User: The target is a NarL/FixJ family DNA-binding response regulator from Microbacteriaceae: MADHPIRVLVVDDDTMAANGLTMILSTATDLEVVGRCADGNEVAAAVAAHRPDVVLCDVRMPRMDGVAVVEALHGTGPRFLMMTAFDEDGRVLDAVTAGAAGFMLKDEDPHRILEAVRQVAAGDAAFSPRAAKQLAAWVQDSRGDDVRRDARAKMTQLTEREKAFALALVTGASDAELAQQFFVAETTVKSTLSGIRTKWGVRTRTELAVVVARSGA

The starting 90-residue minibinder is: MSDEFERLLREFEARARSLLSQLPASNPRVQNFKNWAEKGLDVYREIANSGKDPERARHLMQALNDFADFFEFFLAREKPRRRARGLPLN

In silico complex, binder last:
């Protein structure tokens, strides 16, 4: 695993952005662009053909948008890192709910883009600071009593250790960082987070983080 | 940064400036080229300044120039053509 480059599929209907992103990805020796799609309706076939580890997927595309792509393909192999143009509103939650492993703005620093791909390939969540701020603002805007009550009820299902891990996860900590913070093996972090996901019926680390944020903790 | 890598940088920057001047800055494709080229140049400067991997610096400058080639082809398709009647074609 460590000797293979991370296999990346680039999905963007703007050919200038796709070429620019491919150029940035080529600066890392541990990454390989294995395919490119111009629209979401091409992605299922490209995933089957190229078997990527990570799909870098634009949110807005004319035939099939990136959220619909994640909805259709989440859990079939690759992890999804969403990329969006500066100014796009309100899509962070949709992407997270659909099962995306990360969400970034296209204007991010190139090293943050590369690191986000590495984090997503490793099973971690990858959010830019701007995407994290949008998620936090969305949580404030969606404060319905029922939503908050349901999220708080889910928090009461957790053991004290599980709750501590869940709260720390909202800051964007990796499994390795959580392991260091709580003085446990990474495998313990992974199994604990998996247990929480099972208790709550959520599929991804990012969905887990959304429940915690909704609870107001 | 070596004299070679500084020369390559200056040449690319002059090329990029020339290409960017050919269409309005408000064009979304012009904005995308500018933004992505700047990201590539940031990484190029880091690699070239480190002195540790000259082949990687050369390969990245080639990738930057390939990206500029693509933008140049885009520019050729975006410029209005002069009508053949009354004006010679270049």
């Amino acid at each position: 695993m460590a000797d293979h480059p991370i296999r990346v599929l680039v999905v963007d209907d703007d050919t200038m952005a796709a070429n620019g992103l491919t150029m940035i990805l080529s600066t890392a020796t541990d990454l390989e662009v294995v395919g490119r799609c111009a629209d979401g309706n091409e992605v299922a076939a490209a995933v089957a053909a190229h078997r990527p580890d990570v799909v870098l997927c634009d949110v807005r595309m004319p035939r099939m948008d990136g959220v619909a792509v994640v909805e259709a393909l989440h859990g079939t192999g690759p992890r999804f890192l969403m990329m969006t143009a500066f100014d796009e509103d309100g899509r962070v939650l949709d992407a997270v709910t659909a099962g995306a492993a990360g969400f970034m703005l296209k204007d991010e620093d190139p090293h943050r883009i590369l690191e986000a791909v590495r984090q997503v390939a490793a099973g971690d969540a990858a959010f830019s600071p701007r995407a994290a701020k949008q998620l936090a603002a969305w949580v404030q805007d969606s404060r319905g009593d029922d939503v908050r009550r349901d999220a708080r009820a889910k928090m009461t299902q957790l053991t004290e250790r599980e709750k501590a891990f869940a709260l720390a996860l909202v800051t964007g900590a990796s499994d390795a960082e959580l392991a260091q913070q709580f003085f446990v093996a990474e495998t313990t972090v992974k199994s604990t987070l998996s247990g929480i996901r099972t208790k709550w019926g959520v599929r991804t680390r990012t969905e887990l983080a959304v429940v915690v944020a909704r609870s107001g903790a | 940064m070596s004299d070679e890598f500084e020369r390559l940088l200056r040449e690319f920057e002059a090329r990029a400036r020339s290409l960017l001047s050919q269409l309005p800055a408000s064009n979304p494709r012009v904005q995308n080229f500018k933004n992505w080229a700047e990201k590539g140049l940031d990484v190029y400067r880091e690699i070239a300044n480190s002195g540790k991997d000259p082949e990687r610096a050369r390969h990245l400058m080639q990738a930057l120039n390939d990206f500029a080639d693509f933008f140049e082809f885009f520019l050729a398709r975006e410029k209005p053509r002069r009508r053949a009647r009354g004006l010679p074609l270049n």

How does it sit?

Expert: Its second and third helices cover a largely nonpolar target patch around M16, G20, M23 and I24, with polar contacts at the rim. All structures and outcomes here are computed, not measured.

User: Binder R29 forms a salt bridge with target D14, K39 hydrogen-bonds to the target's K106–E108 backbone, and F71 touches target M16. Is R29->G + K39->I + F71->I likely to strengthen binding?

Expert: No, it probably weakens it greatly. No reliable pose emerges. Lost polar anchors may contribute, but the changes cannot be separated.

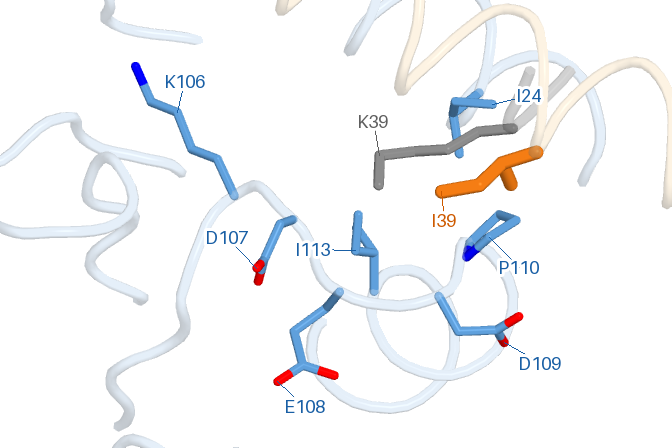
K39->I is overlaid on the earlier pose, old side chain gray and new orange, with target residues including I24, E108 and P110 blue. Here and below, any dashes link polar atoms that lie close in one sampled model; a bond that most other predictions lack is treated as absent in the text.

User: Binder L60 rests against target T27. With L60->T, how would it fare against the running best?

Expert: Likely far worse, with its placement uncertain. Threonine may be too short to cover T27, and it favors helices less.

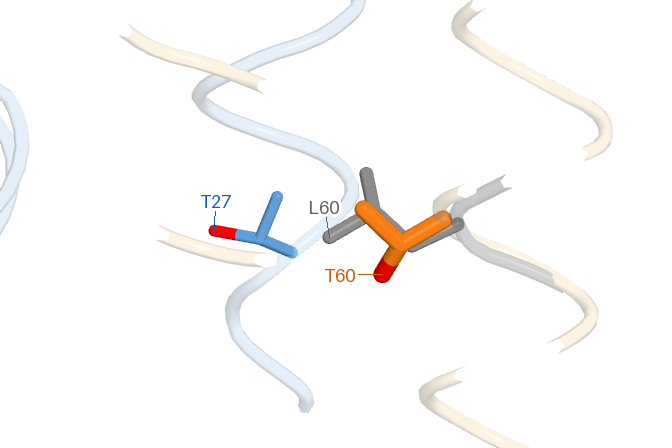
L60->T is overlaid on the earlier pose beside target T27.

User: Binder W36 covers target A17, G20, L21, I24 and I113; binder F67 covers target M16, N19, G20 and M23; binder R10 has no lasting contact. Does R10->E + W36->F + F67->Y cost us any binding?

Expert: Yes, a large loss is predicted, with no dependable pose. A smaller ring or an added hydroxyl could spoil the central fit.

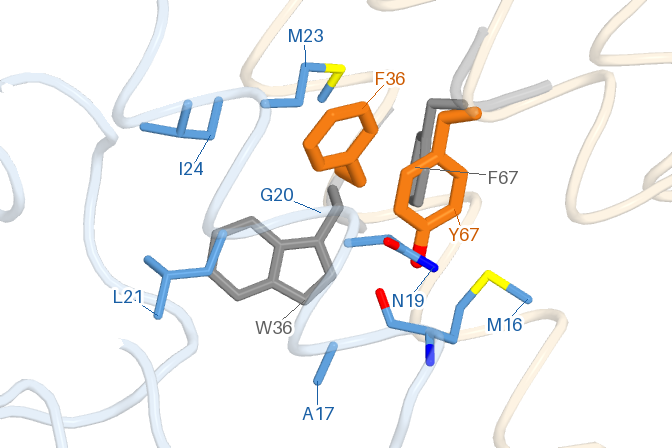
W36->F + F67->Y is overlaid on the earlier pose near target M16, G20 and I24.

User: Binder N32 and E46 hydrogen-bond to target D14 and H111, respectively. Is N32->Q + W36->D + E46->R likely to strengthen binding?

Expert: No, it probably weakens it sharply. The docking is unresolved, though putting a charge in tryptophan's nonpolar site is a plausible cause.

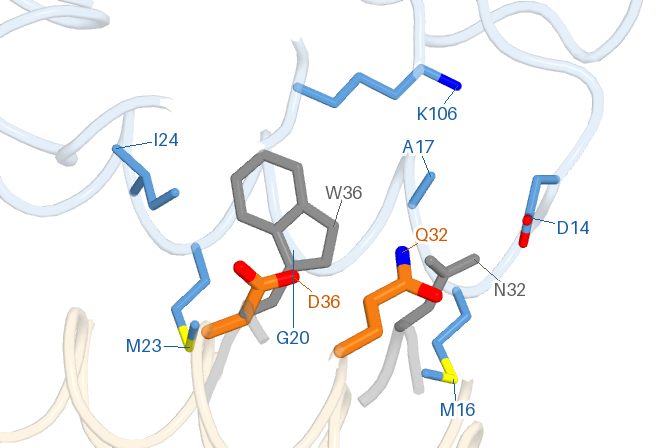
W36->D + N32->Q appears with target D14, M16 and I24.

User: How would E46->T alone fare, replacing that partner of target H111?

Expert: Likely far worse than the running best, with no settled arrangement. Threonine lacks glutamate's reach and charge, so the hydrogen bond presumably goes.

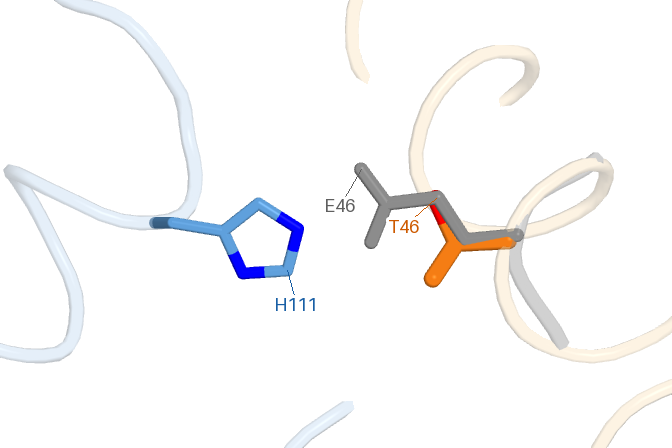
E46->T is overlaid on the earlier pose beside target H111.

User: Binder A37 grazes target M23, and binder V43 meets target T27 and P110. Does A37->R + V43->W + F67->T cost us anything?

Expert: Yes, predicted binding falls steeply, and the candidate cannot be placed reliably. Crowding from two larger residues and the missing ring could each contribute.

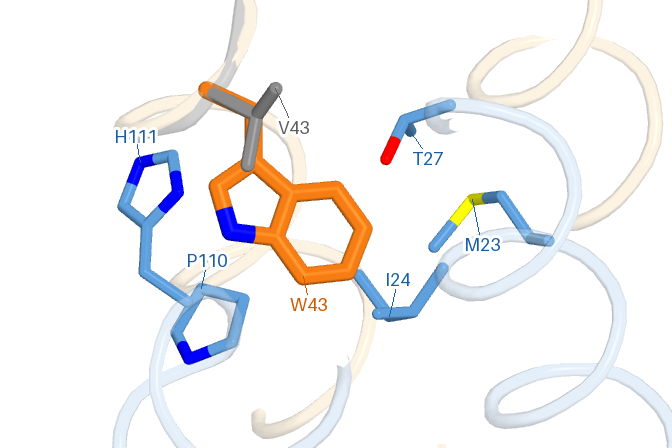
V43->W is overlaid on the earlier pose near target T27, P110 and H111.

User: Binder R56 hydrogen-bonds to the target's T27 backbone, and binder L64 touches target M23. Is R56->Y + L64->V + F71->I likely to strengthen binding?

Expert: No, probably much weaker, with an uncertain pose. Smaller side chains may loosen the packing around target M23 and M16 while the rim loses a hydrogen bond.

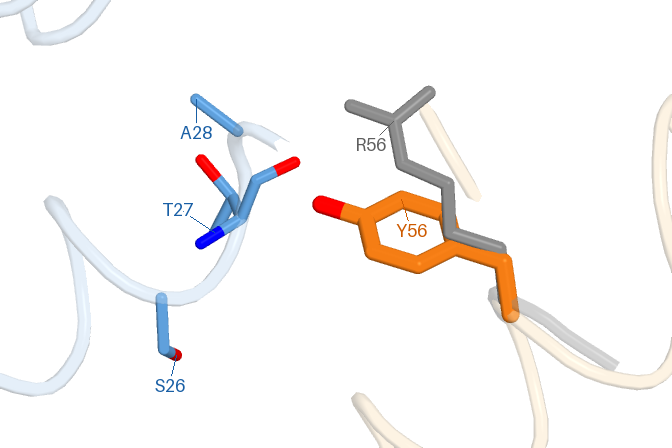
R56->Y is overlaid on the earlier pose beside target S26, T27 and A28.

User: Binder F74, like R29, lies against target M16. How would R29->Y + A37->V + F74->M fare?

Expert: Likely far worse than the running best. No trustworthy contacts emerge, but tyrosine cannot keep the salt bridge to target D14, which may be part of it.

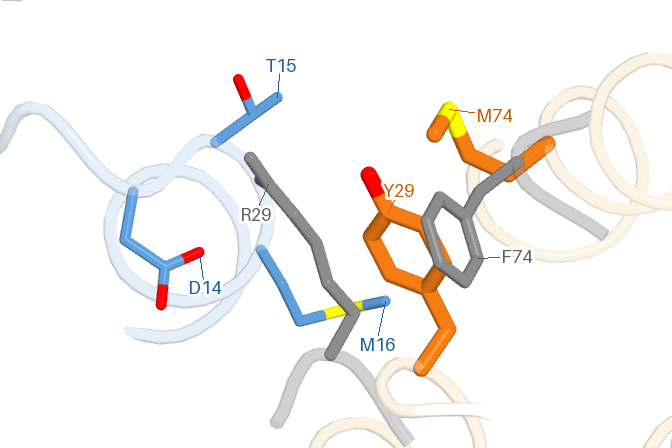
R29->Y + F74->M appears with target D14, T15 and M16.

User: Binder F70 covers target T15, M16 and N19. Does R56->N + L64->F + F70->K cost us any binding?

Expert: Yes, a great deal is expected to go, and the pose is doubtful. Trading an aromatic face for a charge might hurt, as might either accompanying change.

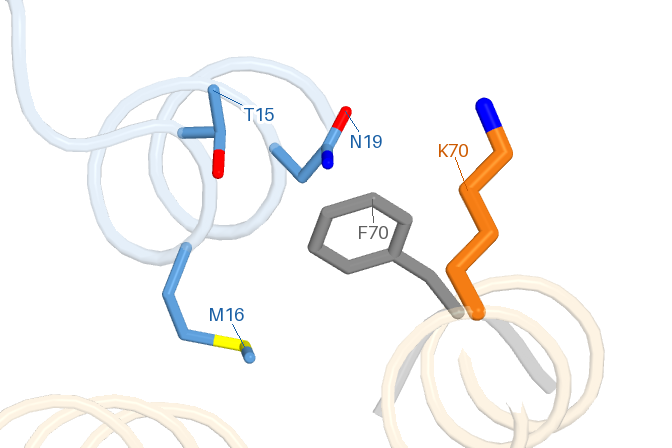
F70->K is overlaid on the earlier pose near target T15, M16 and N19.

User: Is F67->T alone, replacing the ring over target G20, likely to strengthen binding?

Expert: No, it probably weakens it severely, leaving no clear pose. Glycine's lack of a side chain plausibly leaves a hollow that a ring fills and threonine cannot.

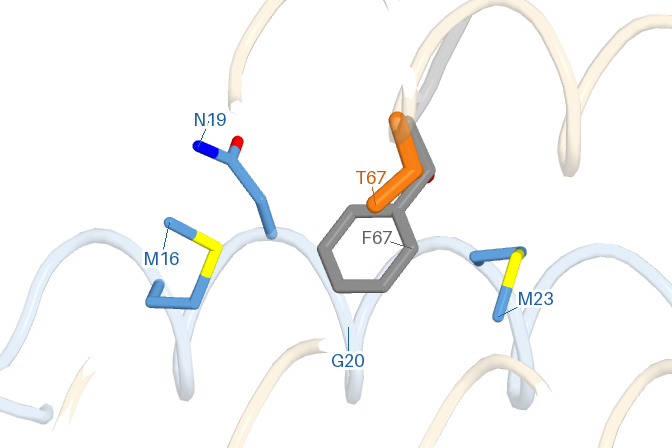
F67->T is overlaid on the earlier pose against target M16, N19, G20 and M23.

User: Binder A63 only brushes target M23 and S26. How would A63->G fare?

Expert: Likely far worse than the running best, without a credible placement. Such light contacts hardly explain that; glycine may destabilize the third helix.

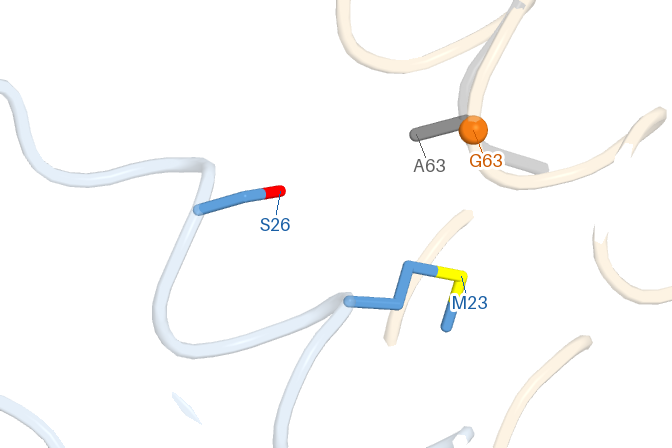
A63->G is overlaid on the earlier pose near target M23 and S26.

User: Binder F73, on the third helix, makes no consistent target contact. Does F73->E cost us anything?

Expert: No, predicted binding improves greatly, and this candidate becomes the running best. E73 also lacks a lasting contact, so contacts don't explain the gain. Glutamate may suit an exposed position better.

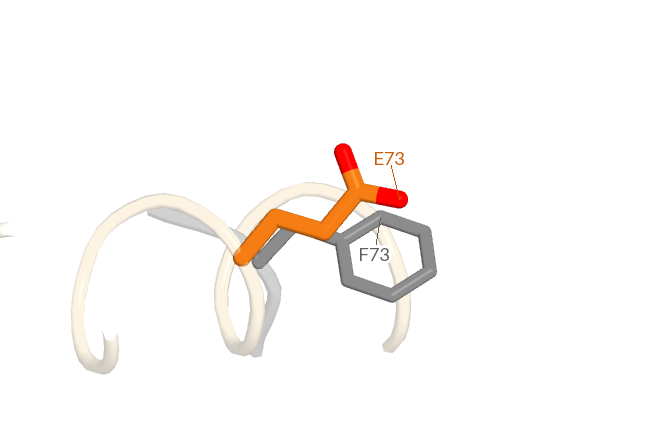
F73->E appears with no target residue close enough to draw.

User: With E73 carried forward, is W36->V, replacing the ring against target G20, L21 and I24, likely to strengthen binding?

Expert: No, it probably weakens it greatly. The pose is unreliable, and valine seems too small to span that surface despite being nonpolar.

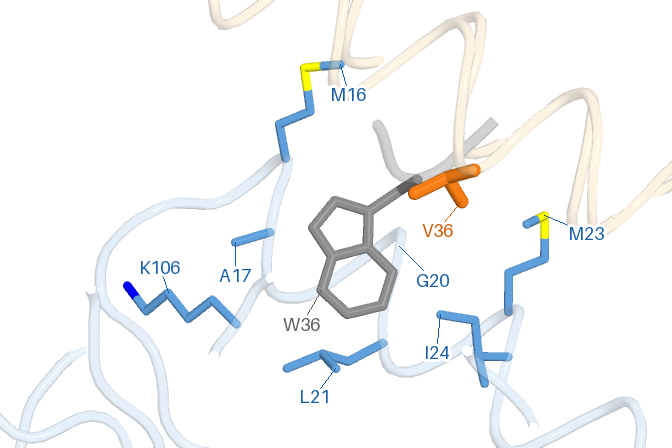
W36->V appears with target G20, L21 and I24.

User: Binder K39 now touches target I24, P110 and I113 and hydrogen-bonds to the target's E108 backbone. How would K39->I alone fare?

Expert: Likely far worse than the running best, with the docking unresolved. Short, branched isoleucine gives up the hydrogen bond, perhaps without reaching enough surface to compensate.

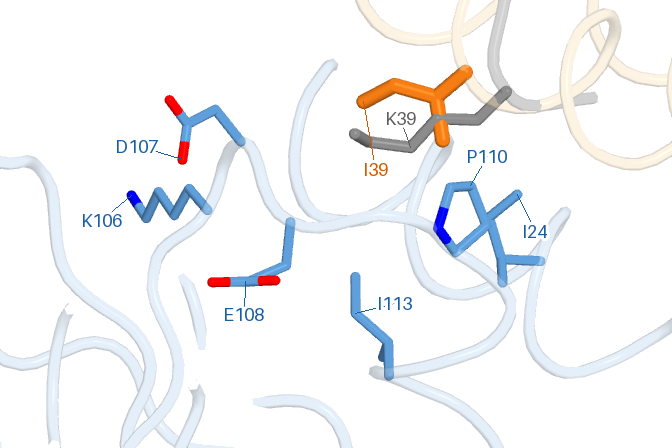
K39->I appears with target I24, E108, P110 and I113.

User: Binder F67 still lies between target M16 and M23. Does F67->Q cost us any binding?

Expert: Yes, the predicted loss is large, with no convincing pose. Glutamine is longer than threonine, but apparently neither substitutes for a flat, nonpolar ring.

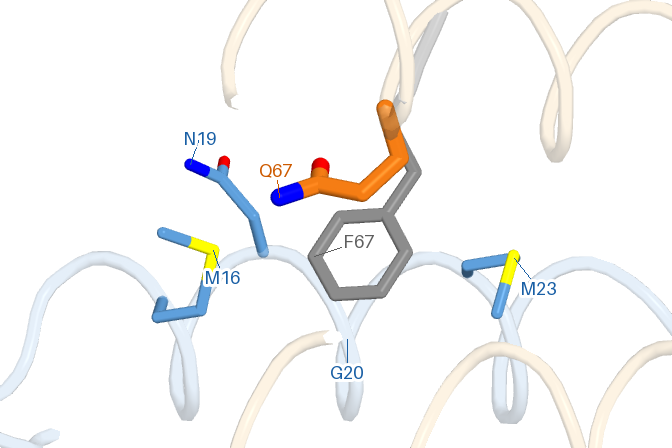
F67->Q is overlaid on the earlier pose against target M16, N19, G20 and M23.

User: Binder K39 still meets target E108 and P110, while the binder's tail residues L89 and N90 have no regular contact. Is K39->F + L89->P + N90->R likely to strengthen binding?

Expert: Yes, likely, and all three changes enter the running best. F39 contacts target I24, T27, P110, H111 and L114, while the tail still makes no lasting contact. Binder W36 gains target P110 and a hydrogen bond to the target's E108 backbone, and binder R56 gains target T29. Binder N32 and F33 lose their contacts. The ring plausibly fills space that isoleucine cannot, although no candidate isolates it from the tail changes.

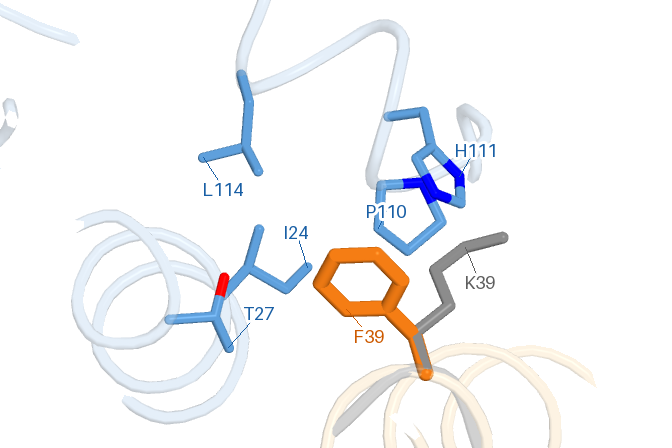
K39->F appears with the old binder overlaid on the new pose, near target I24, P110 and L114.

User: Binder R56 now touches target T29 besides bonding to the target's T27 backbone. How would R56->L fare?

Expert: Likely far worse than the running best. Leucine only skims target S26 and T29, suggesting that this rim needs arginine's reach and hydrogen bonding.

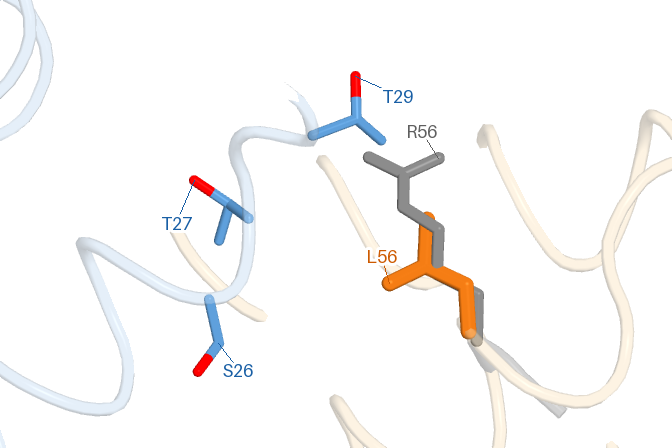
R56->L appears with target S26, T27 and T29.

User: Which design comes out best overall?

Expert: The candidate carrying K39->F + F73->E + L89->P + N90->R, which has a confidently modelled interface and is predicted to bind far better than the start: MSDEFERLLREFEARARSLLSQLPASNPRVQNFKNWAEFGLDVYREIANSGKDPERARHLMQALNDFADFFEEFLAREKPRRRARGLPPR

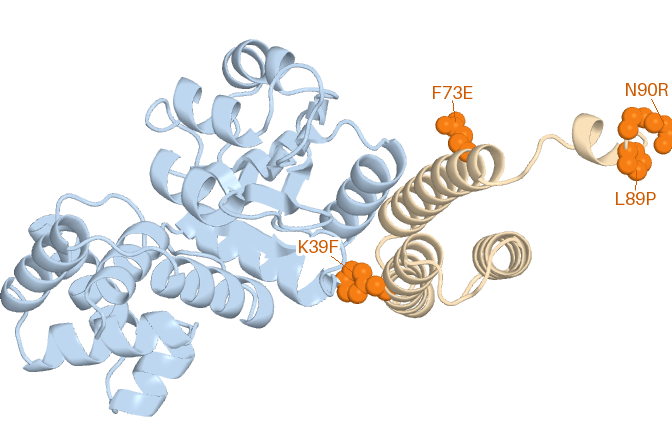
The whole final complex shows the target pale blue and the binder pale orange, with side chains that differ from the start as orange spheres.

User: What does this target want from a binder?

Expert: The predictions favor an aromatic center: binder W36 and F67 around target G20, with F39 extending toward target P110 and L114. Binder F70 and F71 cover target M16, while the binder's smaller nonpolar V43, L60, A63 and L64 line target M23 and T27.

At the rims, they favor long polar side chains: binder R56 for the target's T27 backbone, and binder R29 for target D14, though R29 is never changed alone. Glutamate is preferred to phenylalanine at binder position 73, outside the interface, and to threonine at 46, although E46 is not among the final contacts.

They disfavor small or polar replacements for the central rings, the short branched isoleucine at binder position 39 and threonine at 60, glycine at 63, and leucine in place of the arginine at 56.